# Fitting a nanobody to dienelactone hydrolase

The starting design is a nanobody that lays its CDR3 loop across a patch of helices and loops on dienelactone hydrolase from Negativicutes, with CDR2 and the framework alongside.

Target: MFEKKVALVILPEIYGINPFIETVKRKYQALGFHVFSPNLLLRSYFPYTEREEAYLFFQNHIGFGAYKDVDYLMEELQASYEKVIILGFSVGATLAWRCSGRGHVDGIVACYGSRIRDYLEVEPRCDSLLLFAEKDFFHVTEVQQAVFSKKRVKSMIFPAAHGFFDMYSESYDKEQANKGWQYIDEFIDGVIEA

Starting design: AVQLQASGGGFVQPGGSLRLSCAASGFTFSDYVMGWFRQAPGKEREFVSYIDWNGAKTYYEDSVKGRFTISRDNSKNTVYLQMNSLRAEDTATYYCAARDKELNTFALGHRTYWGQGTQVTVSS

Predicted complex (target, then binder):
């Protein structure tokens, strides 16, 4: 248990606030975080069988421009919390990445953010942990190389598929997820103690 | 002070119609995307429909598409929801919301404003 008042914002995959995201929320609530899991969809979550529908909904109603909306939230949270951190998955990871350059976040964790490759001009102003899935991209190493030289960025490629953290997904990999959570927890601890 | 005053709810039989209104003040109405959301007891608030600041684009949640029509009158600072062919599952408190046109989502609170809501009950 830590005594600092820490906000953790969880940004979901295209499916929304599903059982996976609820499990992540409960994990960090039990660790003493003030957890915010905004329902960016403002509707019920999509089942995994509706992946294309979920992605089109994200594109049409939310989009990666939503990092501006997240940035405003983080700025507001800074007024009430000693540390503010974003943990994002997939499209949520790309939103977290885009926020890292804004100066209103103390740290980000971006899990398999495939569209980070479209925002390589971002220069993080906070400690940033980027976790990639090897099987997600043939060119994941090129993205890792592009971010390697950026200050305050750590990245790792896992021998796993996109979505490997998600215990409800066909892509789940328990061993790699456990390793990933260890890195995430150590990173977040470092952000809090800084 | 921003105010969103929703009205027009009530009791109606299945197959019936209601028209909701939301009068807005405290901001430049024509700079805002307007939306309707609903919350049934014990459930999360969810998207119903929204309309762009100039009225050019509308969006509907799949379960209401073809039955509900959102419209706005910028001269009256008012957004409307015409609700036809009502069903029991449409029973909820309906909220209007306003989102700055520069933002991408209603979800995150900044320059997003919410009304108090109006109750719609569809029951035989």
């Amino acid at each position: 248990m830590f005594e600092k008042k820490v906000a953790l914002v969880i940004l979901p995959e295209i499916y929304g606030i599903n059982p996976f995201i609820e499990t992540v929320k409960r994990k960090y609530q039990a660790l003493g975080f003030h957890v915010f899991s905004p329902n960016l969809l403002l509707r019920s979550y999509f089942p995994y069988t509706e992946r294309e529908e979920a992605y089109l909904f994200f594109q049409n109603h939310i989009g990666f421009g939503a990092y501006k909306d997240v940035d405003y939230l983080m700025e507001e949270l800074q007024a009430s919390y000693e540390k503010v951190i974003i943990l994002g998955f997939s499209v949520g990871a790309t939103l977290a990445w885009r926020c890292s350059g804004r100066g209103h976040v103390d740290g980000i964790v971006a899990c398999y953010g495939s569209r980070i490759r479209d925002y390589l001009e971002v220069e993080p102003r906070c400690d940033s942990l980027l976790l990639f899935a090897e099987k997600d991209f043939f060119h994941v190493t090129e993205v890792q190389q592009a971010v390697f030289s950026k200050k305050r960025v750590k990245s790792m490629i896992f021998p796993a598929a996109h979505g490997f953290f998600d215990m409800y997904s066909e892509s789940y990999d328990k061993e790699q997820a456990n390793k990933g959570w260890q890195y995430i927890d150590e990173f977040i601890d470092g952000v809090i103690e800084a | 002070a921003v105010q969103l005053q929703a009205s027009g709810g009530g009791f109606v039989q299945p197959g019936g119609s209601l028209r909701l209104s939301c009068a807005a003040s405290g901001f430049t109405f024509s700079d805002y995307v307007m939306g309707w959301f609903r919350q049934a007891p014990g459930k999360e608030r969810e998207f119903v429909s929204y309309i762009d600041w100039n009225g050019a684009k509308t969006y509907y949640e799949d379960s209401v598409k073809g039955r509900f029509t959102i419209s706005r009158d910028n001269s009256k600072n008012t957004v409307y929801l015409q609700m036809n062919s009502l069903r029991a599952e449409d029973t909820a408190t309906y909220y209007c919301a306003a989102r700055d046109k520069e933002l991408n989502t209603f979800a995150l609170g900044h320059r997003t404003y919410w009304g108090q809501g109006t109750q719609v009950t569809v029951s035989s």

Numbering runs sequentially along each chain, not by an antibody scheme. In CDR3, Asn104 and Thr105 hydrogen-bond through their backbones to target Asp69, while Ala107 and Leu108 cover a hydrophobic patch formed by target Pro38, Leu40, Leu42 and Val70. In CDR2, Tyr50 and Tyr59 meet target His61.

Nothing here is measured in a lab: every structure and outcome comes from a prediction model. Each trial swaps binder residues in the parent, the best design so far, and is compared with it.

## CDR2 and the hydrophobic patch

What happens with Tyr50His + Ala107Phe + His110Phe?

Result: A large predicted loss, with no reliable pose. In the parent, Ala107 lies against target Leu40 and Leu42, and His110 hydrogen-bonds to target Glu76. Phenylalanine may crowd the first site and cannot make that bond at the second.

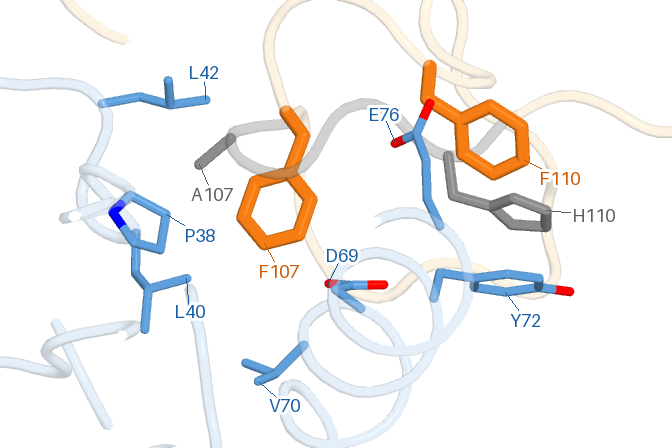
Ala107Phe + His110Phe near target Leu40, Leu42 and Tyr72, with old side chains gray, new ones orange and target residues blue. Each close-up shows one of several predicted models, with close polar atoms joined by dashes; the description keeps to bonds found in a majority of the models.

How does Tyr50Arg + Leu108Trp + His110Leu fare?

Result: It ranks far lower, and the model cannot place it confidently. Tryptophan may be too bulky for Leu108's place between target Pro38 and Val70, though either other swap could contribute.

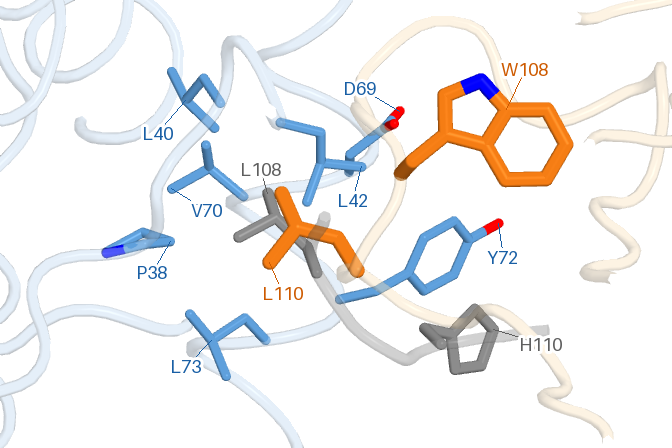
Leu108Trp + His110Leu, overlaid on the parent's pose, near target Pro38, Val70 and Tyr72.

What about Asn104His + Thr105Arg + Leu108Ala?

Result: This is a far poorer predicted binder, with an uncertain pose. It replaces the asparagine that hydrogen-bonds to the backbone of target Ile62, and alanine probably leaves the hydrophobic patch partly bare.

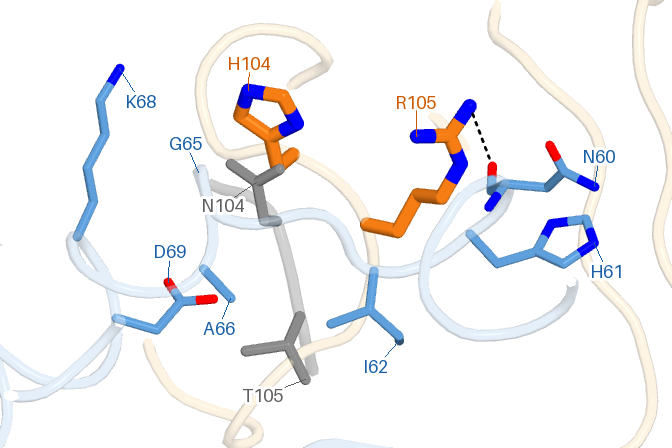
Asn104His + Thr105Arg near target Ile62, Ala66 and Asp69.

What does Tyr50His + Leu108Ile do?

Result: A predicted gain, making this the parent. His50 keeps the hydrogen bond to target His61 without the packing, and Ile108 touches only target Asp69 and Val70. The framework loosens against target Leu42, but new contacts may compensate: binder Glu46 meets target Arg43, and binder Phe47 meets target Phe57 and His61.

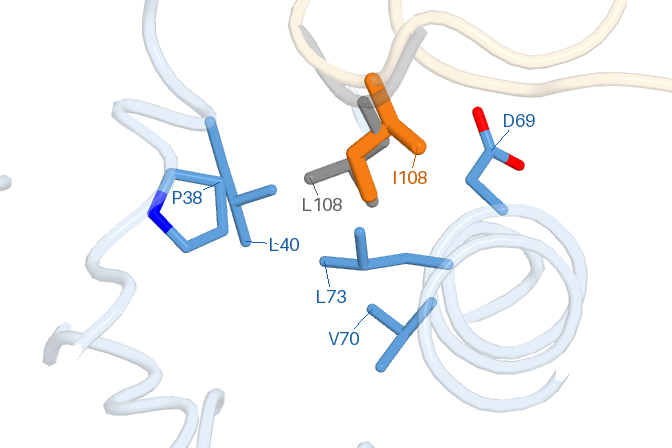
Leu108Ile among target Pro38, Leu40, Asp69 and Val70.

## Along the target's helices

Where does Leu103His + Asn104Ser + Phe106Arg land?

Result: Far lower in the ranking, without a dependable pose. Serine may be too short for Asn104's bond to target Ile62, and histidine is a more polar substitute for the leucine resting on target Asp69 and Tyr72.

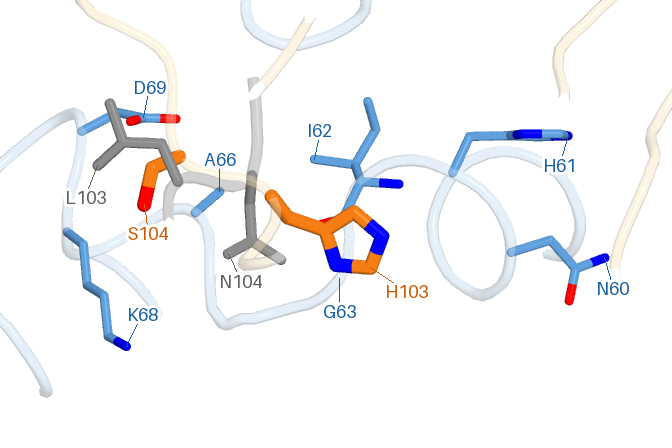
Leu103His + Asn104Ser near target Ile62, Lys68 and Asp69.

How does Glu102Asp + His110Arg compare?

Result: It is computed to be strongly unfavorable. Asp102 retains the backbone hydrogen bond to target Lys68, whereas Arg110 only grazes target Tyr72, where histidine sits closely. That lost packing may contribute.

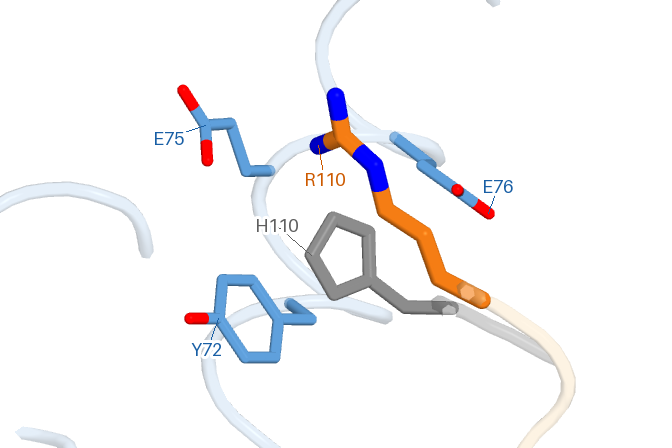
His110Arg beside target Tyr72, Glu75 and Glu76.

What comes of His50Tyr + Ala56Asp + Glu102Asp?

Result: It ranks higher and becomes the parent. The restored Tyr50 both hydrogen-bonds to target His61 and lies against it, a plausible source of the gain. Asp56 makes no lasting target contact, and Asp102 keeps the same backbone bond.

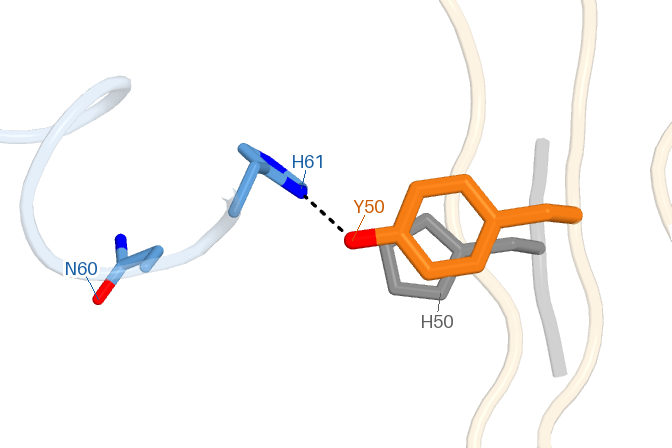
His50Tyr beside target Asn60 and His61.

What is the effect of Phe106Trp + Ala107Met + His110Leu?

Result: The design is much less likely to bind, by the model. All three new side chains find contacts, but the pose shifts and Ile108 leaves target Asp69 and Val70. Met107, now reaching target Pro38 and Asp69, may be displacing its neighbor.

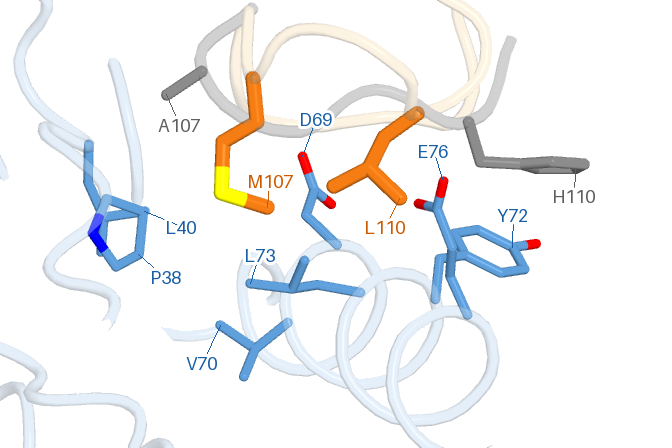
Ala107Met + His110Leu near target Pro38, Asp69 and Tyr72.

How about Leu103Phe + His110Arg?

Result: A predicted loss. Phe103 adds contacts with target Lys68 and Tyr72, and Arg110 forms a salt bridge to target Glu76. These look helpful, so the contacts do not explain the outcome.

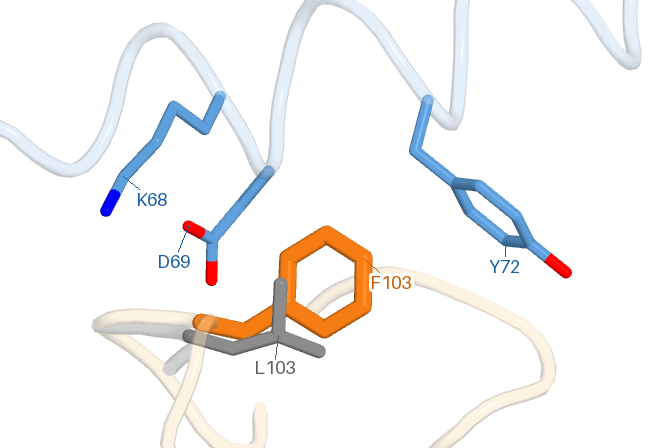
Leu103Phe beside target Lys68, Asp69 and Tyr72.

What follows from Tyr50Phe + Asn104Asp + Ala107Ser?

Result: It ranks far lower, with no trustworthy pose. Shapes change little, so chemistry is the likelier cause. Phenylalanine lacks the hydroxyl for bonding to target His61, aspartate cannot donate a hydrogen bond to the backbone of target Ile62, and serine brings a polar group to the target's leucines.

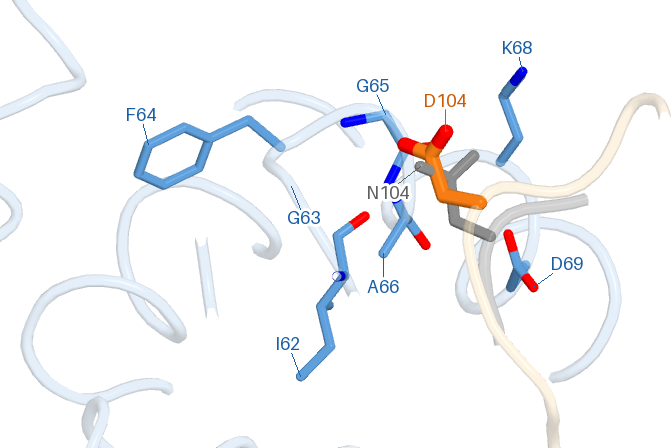
Asn104Asp, overlaid on the parent's pose, near target Ile62, Gly65 and Asp69.

And Leu103Tyr + His110Arg + Thr112Leu?

Result: This is a better predicted binder and the new parent. Tyr103 spans target Lys68 and Asp69, Thr105 gains a hydrogen bond to target Asp69, and Ile108 reaches target Leu40. Arg110 rests on target Tyr72, while Leu112 has no steady contact. Since Leu103Phe + His110Arg loses on the same parent, the difference lies with the tyrosine hydroxyl, Leu112 or both.

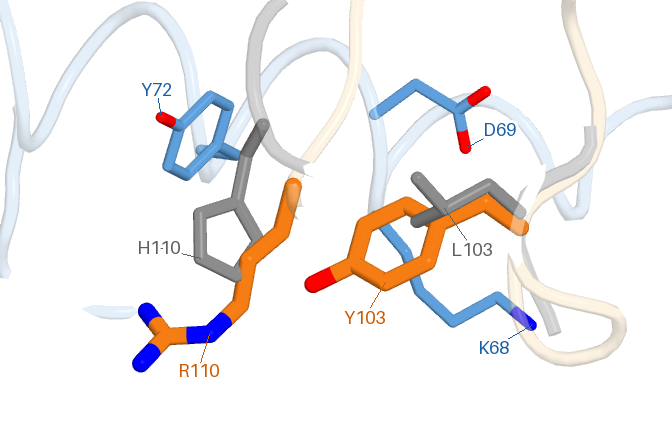
Leu103Tyr + His110Arg beside target Lys68, Asp69 and Tyr72.

## The center of CDR3 and its flanks

How does Asp102Glu + Ala107Tyr + Arg110Val turn out?

Result: A large predicted loss. Positions 102 and 110 keep their contacts, but Tyr107 trades target Leu40 and Leu42 for target Pro38, suggesting that a ring cannot fit where alanine sits.

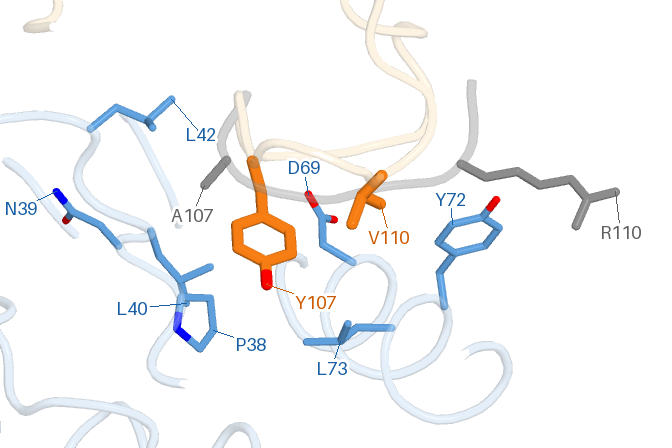
Ala107Tyr + Arg110Val near target Pro38, Leu40, Leu42 and Tyr72.

What does Tyr50Ile + Tyr59Val + Thr105Val bring?

Result: The combination is computed to be strongly unfavorable. Val59 still touches target His61, but Ile50 loses it. Val105 resembles threonine in shape yet lacks the hydroxyl that bonds to target Asp69. Both missing hydrogen bonds may matter.

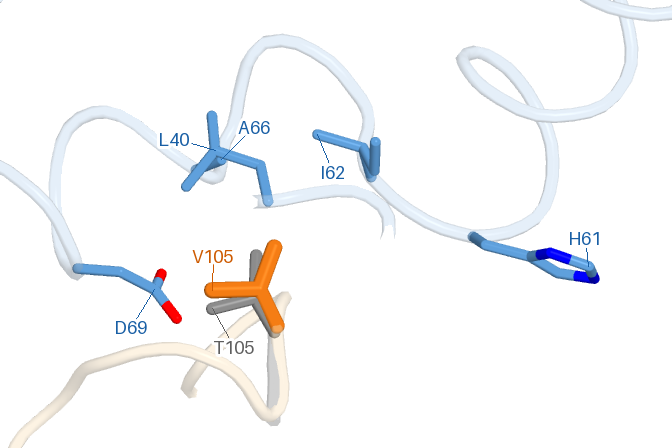
Thr105Val near target Ile62, Ala66 and Asp69.

Where does Asp102Trp + Ala107Tyr + Ile108Phe rank?

Result: Far lower. Trp102 adds packing against target Lys68, but Tyr107 leaves target Leu40, and Phe108 retains only target Leu73 from isoleucine's broad footprint. The adjacent rings seem too large for the patch.

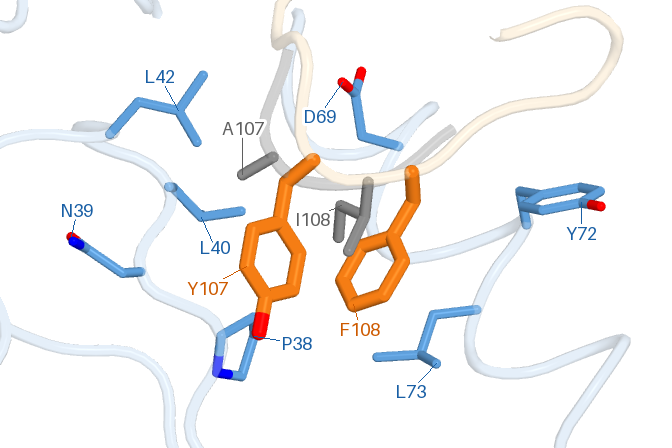
Ala107Tyr + Ile108Phe near target Pro38, Leu40, Leu42 and Leu73.

What happens with Val33Ile + Asn104Ile + Ala107Ile?

Result: Binding is much less likely, by the model, and the pose is unresolved. Binder Val33 has no steady target contact to lose. More likely causes are removing the amide that bonds to target Ile62 and adding bulk at binder position 107.

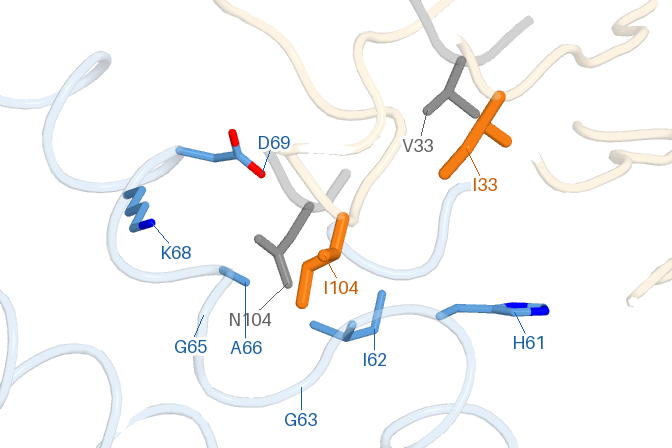
Val33Ile + Asn104Ile with target Ile62, Gly65 and Ala66.

How does Tyr103Phe + Ile108Leu + Arg110His fare?

Result: It is a poorer predicted binder. Phe103 keeps tyrosine's contacts and His110 adds a hydrogen bond to target Tyr72, but Leu108 misses target Leu40 and Leu73. Isoleucine's branching may suit the patch better in this parent.

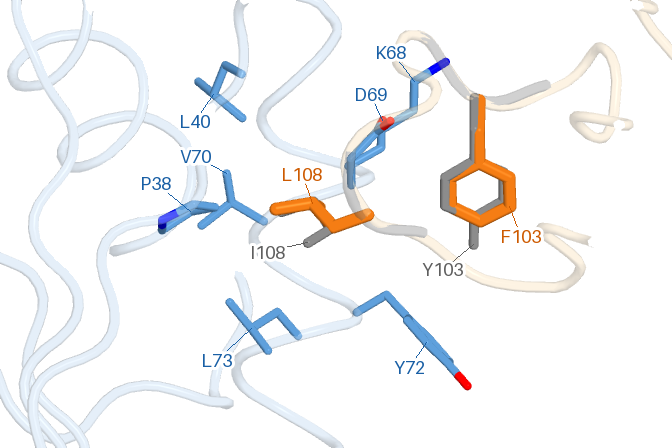
Tyr103Phe + Ile108Leu near target Leu40, Lys68, Asp69 and Leu73.

What about Tyr50Ile + Thr105Ser + Ile108Val?

Result: A predicted loss. Ile50 only brushes target His61, Ser105 lacks threonine's side-chain bond to target Asp69, and Val108 touches only that same aspartate. Each smaller side chain gives up something, so the cost may be shared.

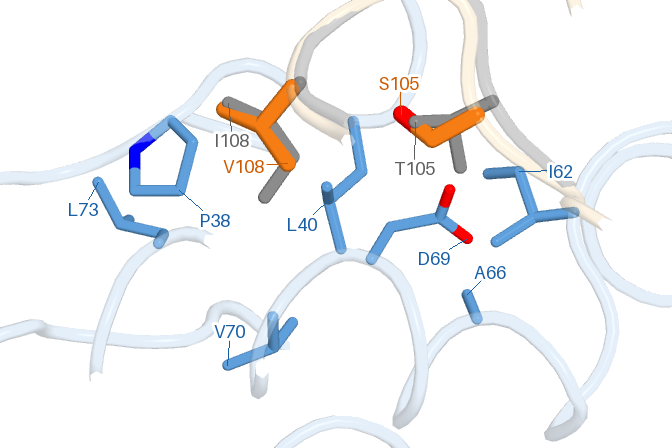
Thr105Ser + Ile108Val near target Leu40, Asp69 and Val70.

## What this target wants

The best design carries Ala56Asp + Glu102Asp + Leu103Tyr + Leu108Ile + His110Arg + Thr112Leu and is a far better predicted binder than the start.

Final design: AVQLQASGGGFVQPGGSLRLSCAASGFTFSDYVMGWFRQAPGKEREFVSYIDWNGDKTYYEDSVKGRFTISRDNSKNTVYLQMNSLRAEDTATYYCAARDKDYNTFAIGRRLYWGQGTQVTVSS

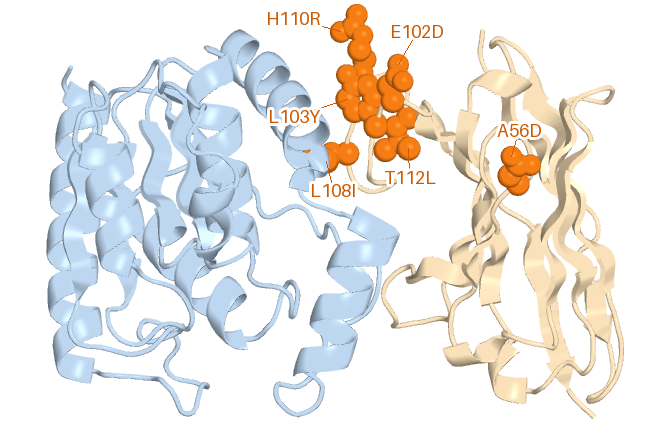
The final complex, with the target pale blue, the binder pale orange and side chains that differ from the start as orange spheres.

Because the swaps come in groups, preferences at single positions are inferences. The predictions favor a polar center in CDR3: Asn104 bonding to the backbone of target Ile62, and Thr105 bonding to target Asp69. Next to it they favor compact hydrophobic side chains, with small Ala107 against target Leu40 and Leu42, and branched Ile108 reaching from target Pro38 to Leu73.

At the edges, they favor Tyr50's ring and hydroxyl at target His61, supported by binder Tyr59, and Tyr103 across target Lys68 and Asp69. Arg110 covers target Tyr72, though its value appears to depend on the accompanying swaps. Backbone hydrogen bonds tie binder Phe47 to target Leu42 and binder Asp102 to target Lys68.

The predictions disfavor replacing Asn104 or Ala107, since every trial that does so ranks far lower. They also argue against aromatic or undersized residues at binder position 108, and against giving up the hydrogen bonds at binder positions 50 and 105.